# Reading an antibody interface, one mutation at a time

The starting design is an antibody Fv with no reliably predicted position on its target, a DUF721 domain-containing protein from Comamonadaceae.

Target sequence: MEAPYLAHFAERIGISNSLRIAIDDVLPIGIRAYVKAGPWDEGNWCLLAENNSVAAKLRQLQPTLEAHLRTKGWDIKSTRIKVVKTDNA

Starting design: VH: EVQLVESGGGVVQPGGSLRLSCVASGFSFSKFGMNWVRQAPGKGLEWVAFVFSYSGDTYYAESVRGRFTISRDDSKNTVFLQMDSLRPEDTAIYYCAKHHFYFIGYRGVHILDHWGQGTLVTVSS VL: QSALTQPASVSGSPGQSITISCTGTSSDIGSSDDISWYRQHPGEAPKAIIFDASKRPSGISNRFSGSKFGNTASLTISGLQAEDEADYYCAAFLRAPRWLFGGGTKVTVL

Computed backbone of the complex, before any changes:
Amino acid sequence: MEAPYLAHFAERIGISNSLRIAIDDVLPIGIRAYVKAGPWDEGNWCLLAENNSVAAKLRQLQPTLEAHLRTKGWDIKSTRIKVVKTDNA
Amino acid sequence: EVQLVESGGGVVQPGGSLRLSCVASGFSFSKFGMNWVRQAPGKGLEWVAFVFSYSGDTYYAESVRGRFTISRDDSKNTVFLQMDSLRPEDTAIYYCAKHHFYFIGYRGVHILDHWGQGTLVTVSS
Amino acid sequence: QSALTQPASVSGSPGQSITISCTGTSSDIGSSDDISWYRQHPGEAPKAIIFDASKRPSGISNRFSGSKFGNTASLTISGLQAEDEADYYCAAFLRAPRWLFGGGTKVTVL
Repeated sequence: MEAPYLAHFAERIGISNSLRIAIDDVLPIGIRAYVKAGPWDEGNWCLLAENNSVAAKLRQLQPTLEAHLRTKGWDIKSTRIKVVKTDNA
Repeated sequence: EVQLVESGGGVVQPGGSLRLSCVASGFSFSKFGMNWVRQAPGKGLEWVAFVFSYSGDTYYAESVRGRFTISRDDSKNTVFLQMDSLRPEDTAIYYCAKHHFYFIGYRGVHILDHWGQGTLVTVSS
Repeated sequence: QSALTQPASVSGSPGQSITISCTGTSSDIGSSDDISWYRQHPGEAPKAIIFDASKRPSGISNRFSGSKFGNTASLTISGLQAEDEADYYCAAFLRAPRWLFGGGTKVTVL
């Protein structure tokens, strides 16, 4: 029951959270708190940036993040960056 | 039921070429990586090549890099191994194997969970 | 081409427990639990019996158990039966994505 049962534990949310942990070493420490796991769909992964400045930095890092994940054995096709702002005004 | 059926093995002279095929059924082929693993007569298992499902990235054992090419056609549920510049030491049974990737907490776990019965490649003069 | 070291053979009597070692380095077995074991009966394809160092695929008897300590993974077969006579291979999935197999262990049931 172990292998088929464990396959059912693999969910899109769980995959995305694992990927966010996997890239932590590559993210500059000053932005780590502002980068969250977003949707995963068949190799396409979205990173959530809390503001435009973090998103710009992430876009610069995308080739490095993708190479890092592939070297670790993750089957990643692409990444995209989405800004998710808290609007207090 | 998961089934993997290899074909294309045979006898070939050194320097020749062969193309192996592995037709898969019983699972969503496009969601899993695929491997070729070989076993020389009386010897152990040796990993040969691997192709990811989503990225299509390929990886090879050093002993075959530059001579063998792994590829996949998801519309036919088939993985291929093109073998060029064959040498006597390539003589082996070639298995295809389904590569399952699991998530356990924050990490991925890898297993070759289903194997075909293999196809024999003999390289001799 | 094996970086993982296994004994060439291990034997035991019916009902006994045997253990097969798989020794690597700190950069493979020592740094990861991504280790699996495969059983191969004569003339047959390999079959997965352990993954993630200690977990069993569905349908694998609880007589098979796996563990890891330091740079060594171990497969234990308890209650040894005639059908356990086979070749056993450990494997690791490594970060520069590739599989690395052990040399294999022939288990003989006396």

All structures and binding changes here come from computer prediction rather than experiment. Residues are numbered sequentially along each chain, without antibody numbering conventions. Each design mutates the running best, initially the starting design.

## Design 1

What does heavy-chain S55H do?

Prediction: Binding is expected to weaken. A bulkier ring replaces a small hydroxyl side chain in CDR-H2, but neither version docks convincingly, so contacts offer no explanation.

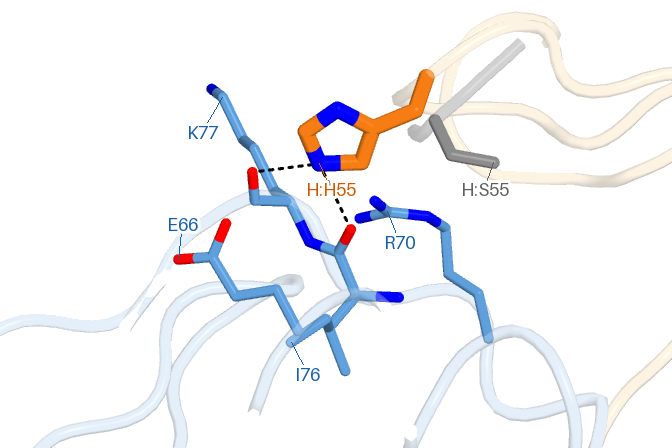
Heavy-chain S55H near target E66, R70, I76 and K77, with the old binder overlaid on the new pose (old side chain gray, new orange, target residues blue). Here and below, any dashes link polar atoms that lie close in one sampled model; the text goes by what most predictions agree on, which may be fewer bonds.

## Design 2

How does heavy-chain Y106I fare?

Prediction: It ranks about level with the running best. Trading an aromatic ring for a branched aliphatic group in CDR-H3 leaves the pose uncertain.

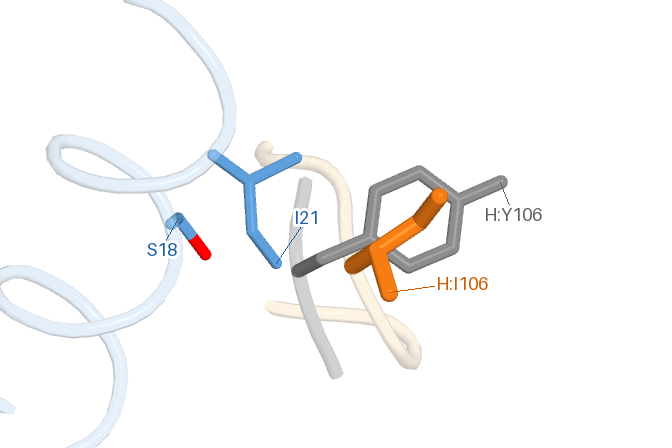
Heavy-chain Y106I with target S18 and I21.

## Design 3

What follows from heavy-chain F52L?

Prediction: The design ranks lower. Leucine keeps this CDR-H2 position hydrophobic but gives up the flat ring. Without a dependable pose, the loss cannot be traced to a contact.

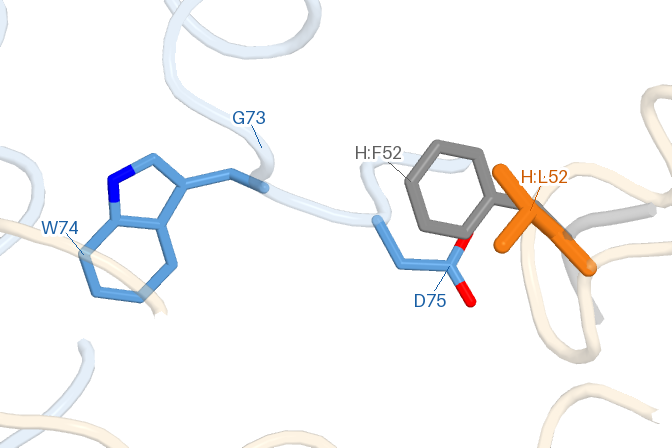
Heavy-chain F52L with target G73, W74 and D75.

## Design 4

Does light-chain R95L make a difference?

Prediction: The ranking hardly moves. CDR-L3 loses a positive charge, and the antibody's placement remains unresolved.

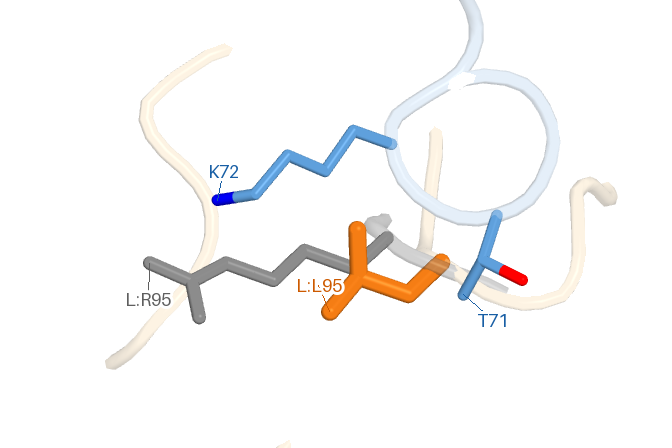
Light-chain R95L with target T71 and K72.

## Design 5

What about heavy-chain Y54L?

Prediction: This mutation is predicted to weaken binding. It removes a ring and hydroxyl from CDR-H2, though the docking is too uncertain to say which matters.

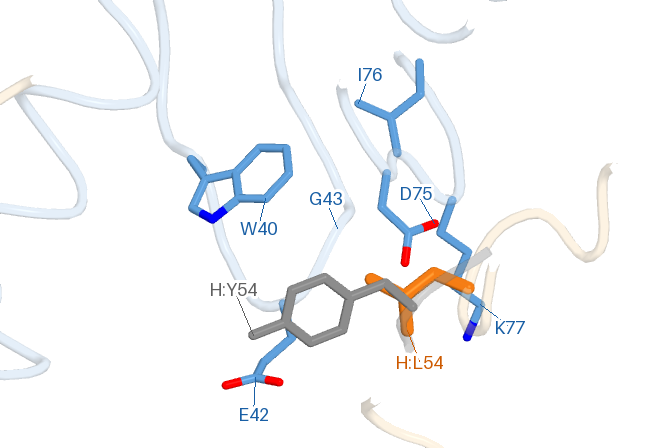
Heavy-chain Y54L with target W40, E42, G43 and D75.

## Design 6

Where does heavy-chain F52R rank?

Prediction: Lower than the running best. A flexible, charged side chain replaces the hydrophobic ring, again without a trustworthy pose to interpret.

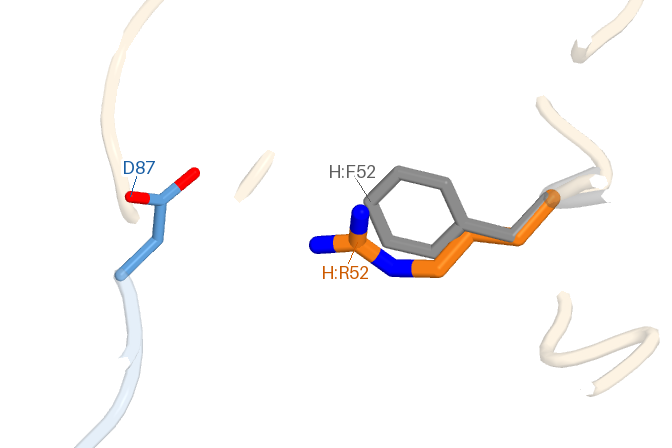
Heavy-chain F52R near target D87, with the old binder overlaid on the new pose.

## Design 7

What is the effect of heavy-chain S53G?

Prediction: It is predicted to strengthen binding and becomes the running best. A defined pose emerges, with the new glycine's backbone hydrogen-bonding to target D75. Glycine allows backbone angles that serine disfavors, which may help CDR-H2 fit around this aspartate.

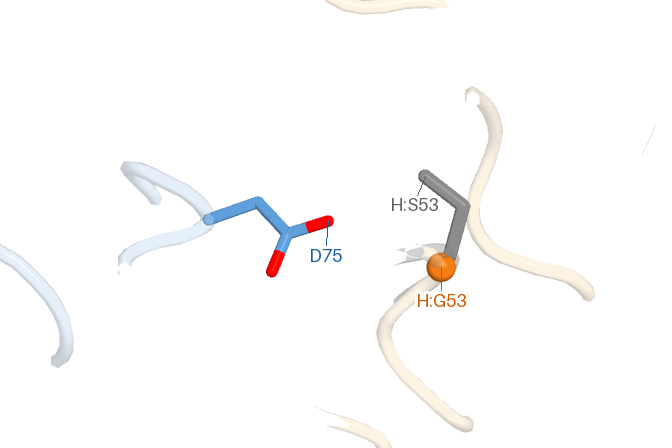
Heavy-chain S53G with target D75.

## Design 8

How does heavy-chain F52Y compare?

Prediction: It ranks far lower. In the running best, the phenylalanine rests against target G73, W74 and D75; with tyrosine, the pose becomes unreliable. Together with the leucine and arginine results, this suggests a close fit for a plain aromatic ring.

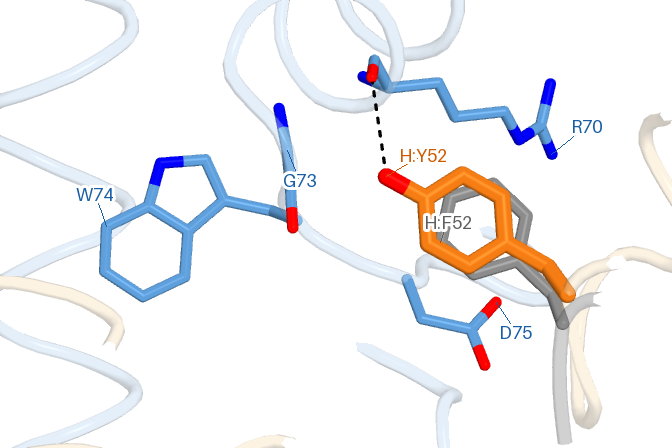
Heavy-chain F52Y with target R70, G73, W74 and D75.

## Design 9

What happens with heavy-chain R107G?

Prediction: Computed binding is essentially unchanged. Neither arginine nor glycine at this CDR-H3 position holds a consistent target contact, so there seems little to lose. The mutation is not kept.

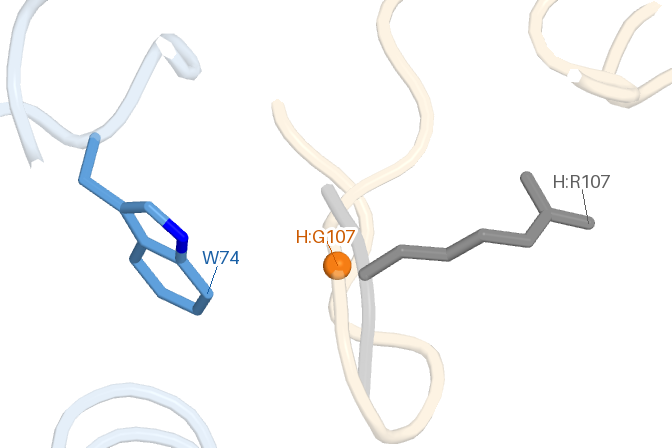
Heavy-chain R107G with target W74.

## Design 10

What comes of heavy-chain F103V?

Prediction: The design ranks higher and becomes the running best. In CDR-H3, phenylalanine lies against target G14 and I15, whereas valine meets I15 and W74. Heavy-chain Y106 also gains contact with target S18, and light-chain P97 with target R70 and T71. The smaller hydrophobic group may let both chains settle closer.

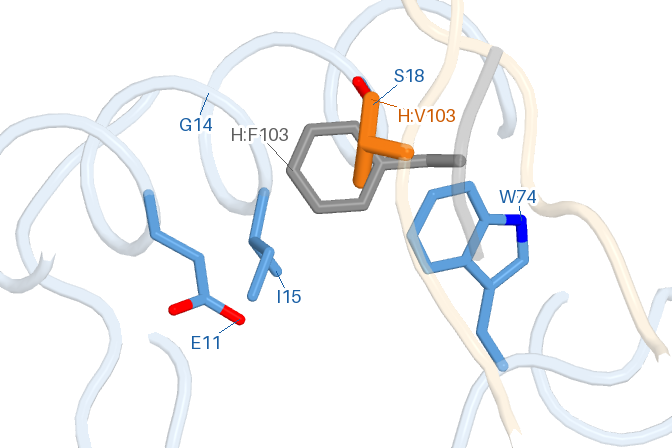
Heavy-chain F103V with target G14, I15, S18 and W74.

## Design 11

How does heavy-chain Y106L do?

Prediction: Modelled binding weakens. Tyrosine covers N17, S18 and I21 on a target helix. Leucine makes a backbone hydrogen bond to S18 but packs only against I21, so lost coverage probably outweighs the bond. Isoleucine's neutral result came before there was a settled pose to disturb.

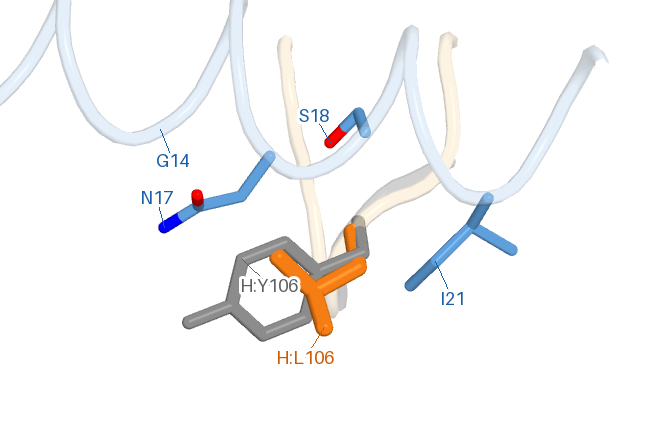
Heavy-chain Y106L with target N17, S18 and I21.

## Design 12

Does light-chain R95W change the ranking?

Prediction: Not appreciably, and the running best stands. Arginine only grazes target T71, while tryptophan lies against T71 and K72. More contact alone is apparently not enough here.

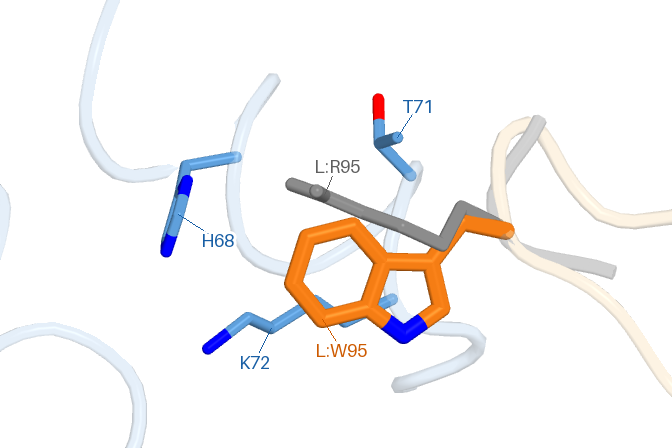
Light-chain R95W with target H68, T71 and K72.

## Design 13

What does heavy-chain R107I do?

Prediction: It ranks about the same and is set aside. Arginine now brushes target S18 and W74; isoleucine makes no lasting contact, and heavy-chain V103 loses its packing against target I15. As with glycine, the arginine appears dispensable.

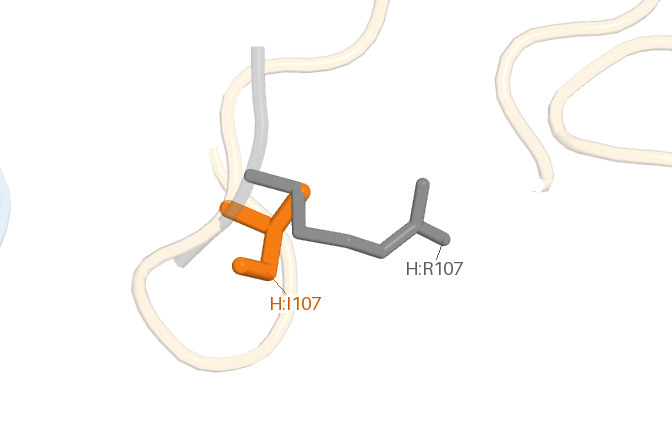
Heavy-chain R107I, with no target residue close enough to draw.

## Design 14

How about light-chain L94F?

Prediction: Expected binding stays much the same, so leucine remains. It makes only glancing contact with target T71, and phenylalanine finds no stable partner. This CDR-L3 side chain seems peripheral.

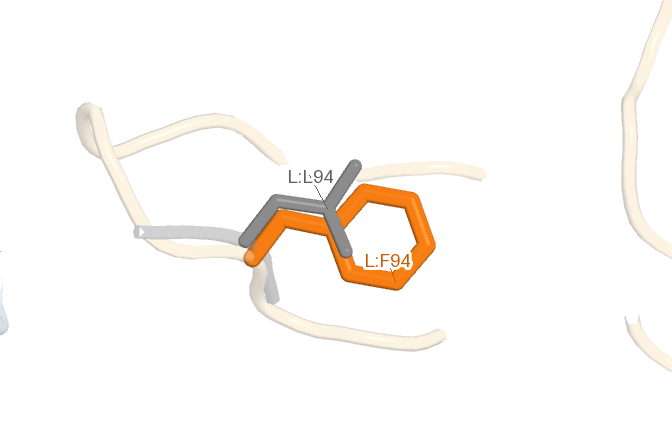
Light-chain L94F, with no target residue close enough to draw.

## Design 15

What results from light-chain R95E?

Prediction: Binding is predicted to strengthen, giving a new running best. Where arginine skims target T71, glutamate packs against target K72 and forms a salt bridge with it. Since leucine and tryptophan remove the positive charge without benefit, the negative charge probably supplies the gain.

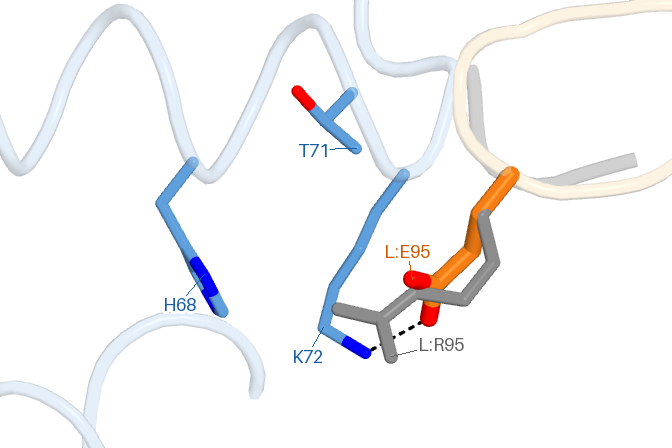
Light-chain R95E with target H68, T71 and K72.

## Design 16

Where does light-chain A96G land?

Prediction: It ranks higher and takes over as the running best. Both residues form a backbone-to-backbone hydrogen bond with target T71, so the contacts do not explain the gain. Glycine may ease strain in CDR-L3.

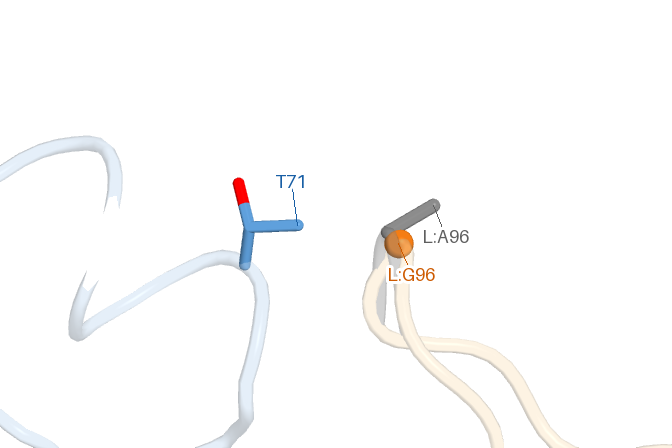
Light-chain A96G with target T71.

## Design 17

What does heavy-chain S55R bring?

Prediction: It is predicted to weaken binding sharply. Serine hydrogen-bonds to target D75 through both backbone and side chain. Arginine loses these bonds and presses against target R70, bringing like charges together. Histidine also ranks lower, which suggests that small size matters as well as charge.

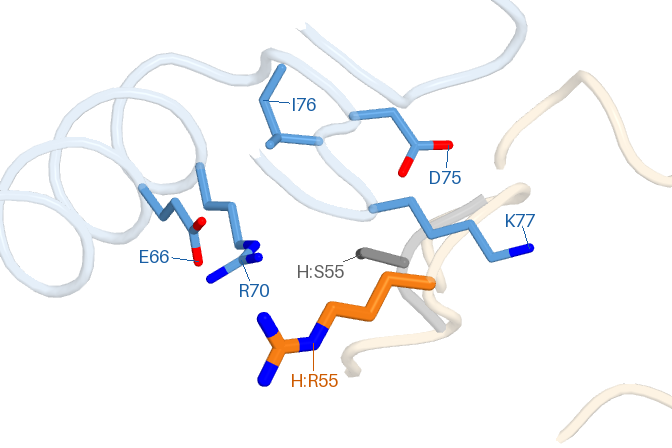
Heavy-chain S55R with target E66, R70, D75 and K77.

## Design 18

How does heavy-chain F52R fare in the current background?

Prediction: It ranks far lower. Phenylalanine now nestles against target R70, G73, W74 and D75, and with arginine no reliable pose remains. Losing the ring likely undoes this fit, and a positive charge near R70 may add to the cost.

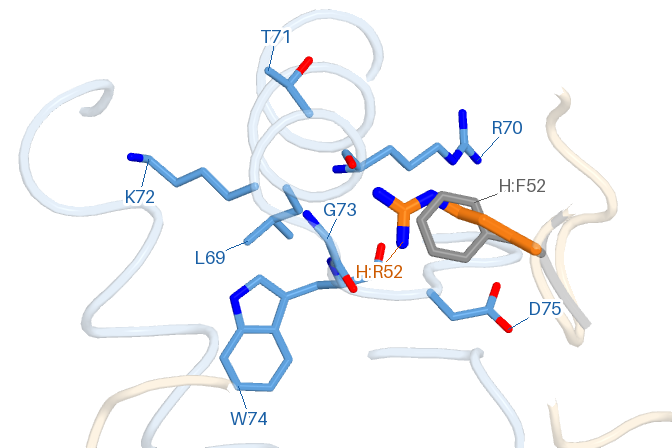
Heavy-chain F52R overlaid on the earlier design's pose, with target R70, G73, W74 and D75.

## The overall best

Design 16 is the overall best, carrying heavy-chain S53G+F103V and light-chain R95E+A96G. It ranks far higher than the start and has a confidently predicted interface.

Final design: VH: EVQLVESGGGVVQPGGSLRLSCVASGFSFSKFGMNWVRQAPGKGLEWVAFVFGYSGDTYYAESVRGRFTISRDDSKNTVFLQMDSLRPEDTAIYYCAKHHFYVIGYRGVHILDHWGQGTLVTVSS VL: QSALTQPASVSGSPGQSITISCTGTSSDIGSSDDISWYRQHPGEAPKAIIFDASKRPSGISNRFSGSKFGNTASLTISGLQAEDEADYYCAAFLEGPRWLFGGGTKVTVL

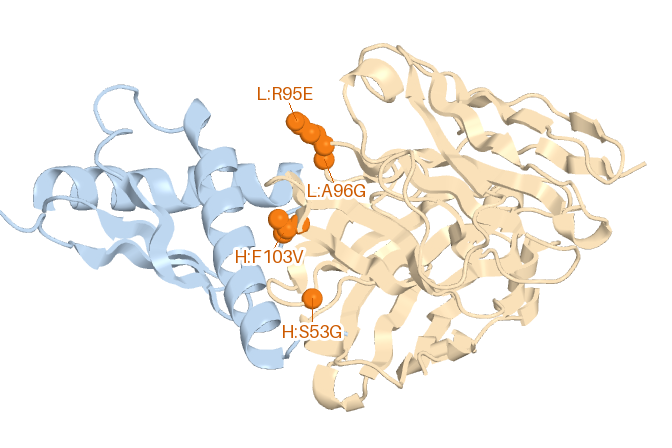
The whole final complex, with the target pale blue, the binder pale orange and side chains that differ from the start as orange spheres.

## What this target wants

The predictions favor a binder centered on target R70 to D75, where a helix runs into a loop. CDR-H2 surrounds target D75 with hydrogen bonds from the backbones of heavy-chain G53, Y54 and S55, plus the serine hydroxyl. Glycine is preferred at 53 and serine at 55. Heavy-chain F52 and Y54 do best as the original aromatics, with Y54 reaching target W40, E42 and G43.

Acidic side chains suit the target's positive charges: light-chain E95 pairs with K72, and heavy-chain D57, untested by mutation, with R70. Light-chain G96 and P97 meet target T71, with glycine favored over alanine at 96.

In CDR-H3, the predictions favor compact, hydrophobic heavy-chain V103 against target I15 and W74, and broad Y106 across N17, S18 and I21. Heavy-chain F101 adds packing on target W74, while heavy-chain H110 and light-chain F93 cover target G73; none of these three is varied.

The predictions argue against replacing heavy-chain F52, even with tyrosine, putting leucine at heavy-chain 54 or 106, or placing bulk or positive charge at heavy-chain 55. The mutations tried at heavy-chain 107 and light-chain 94 offer little either way.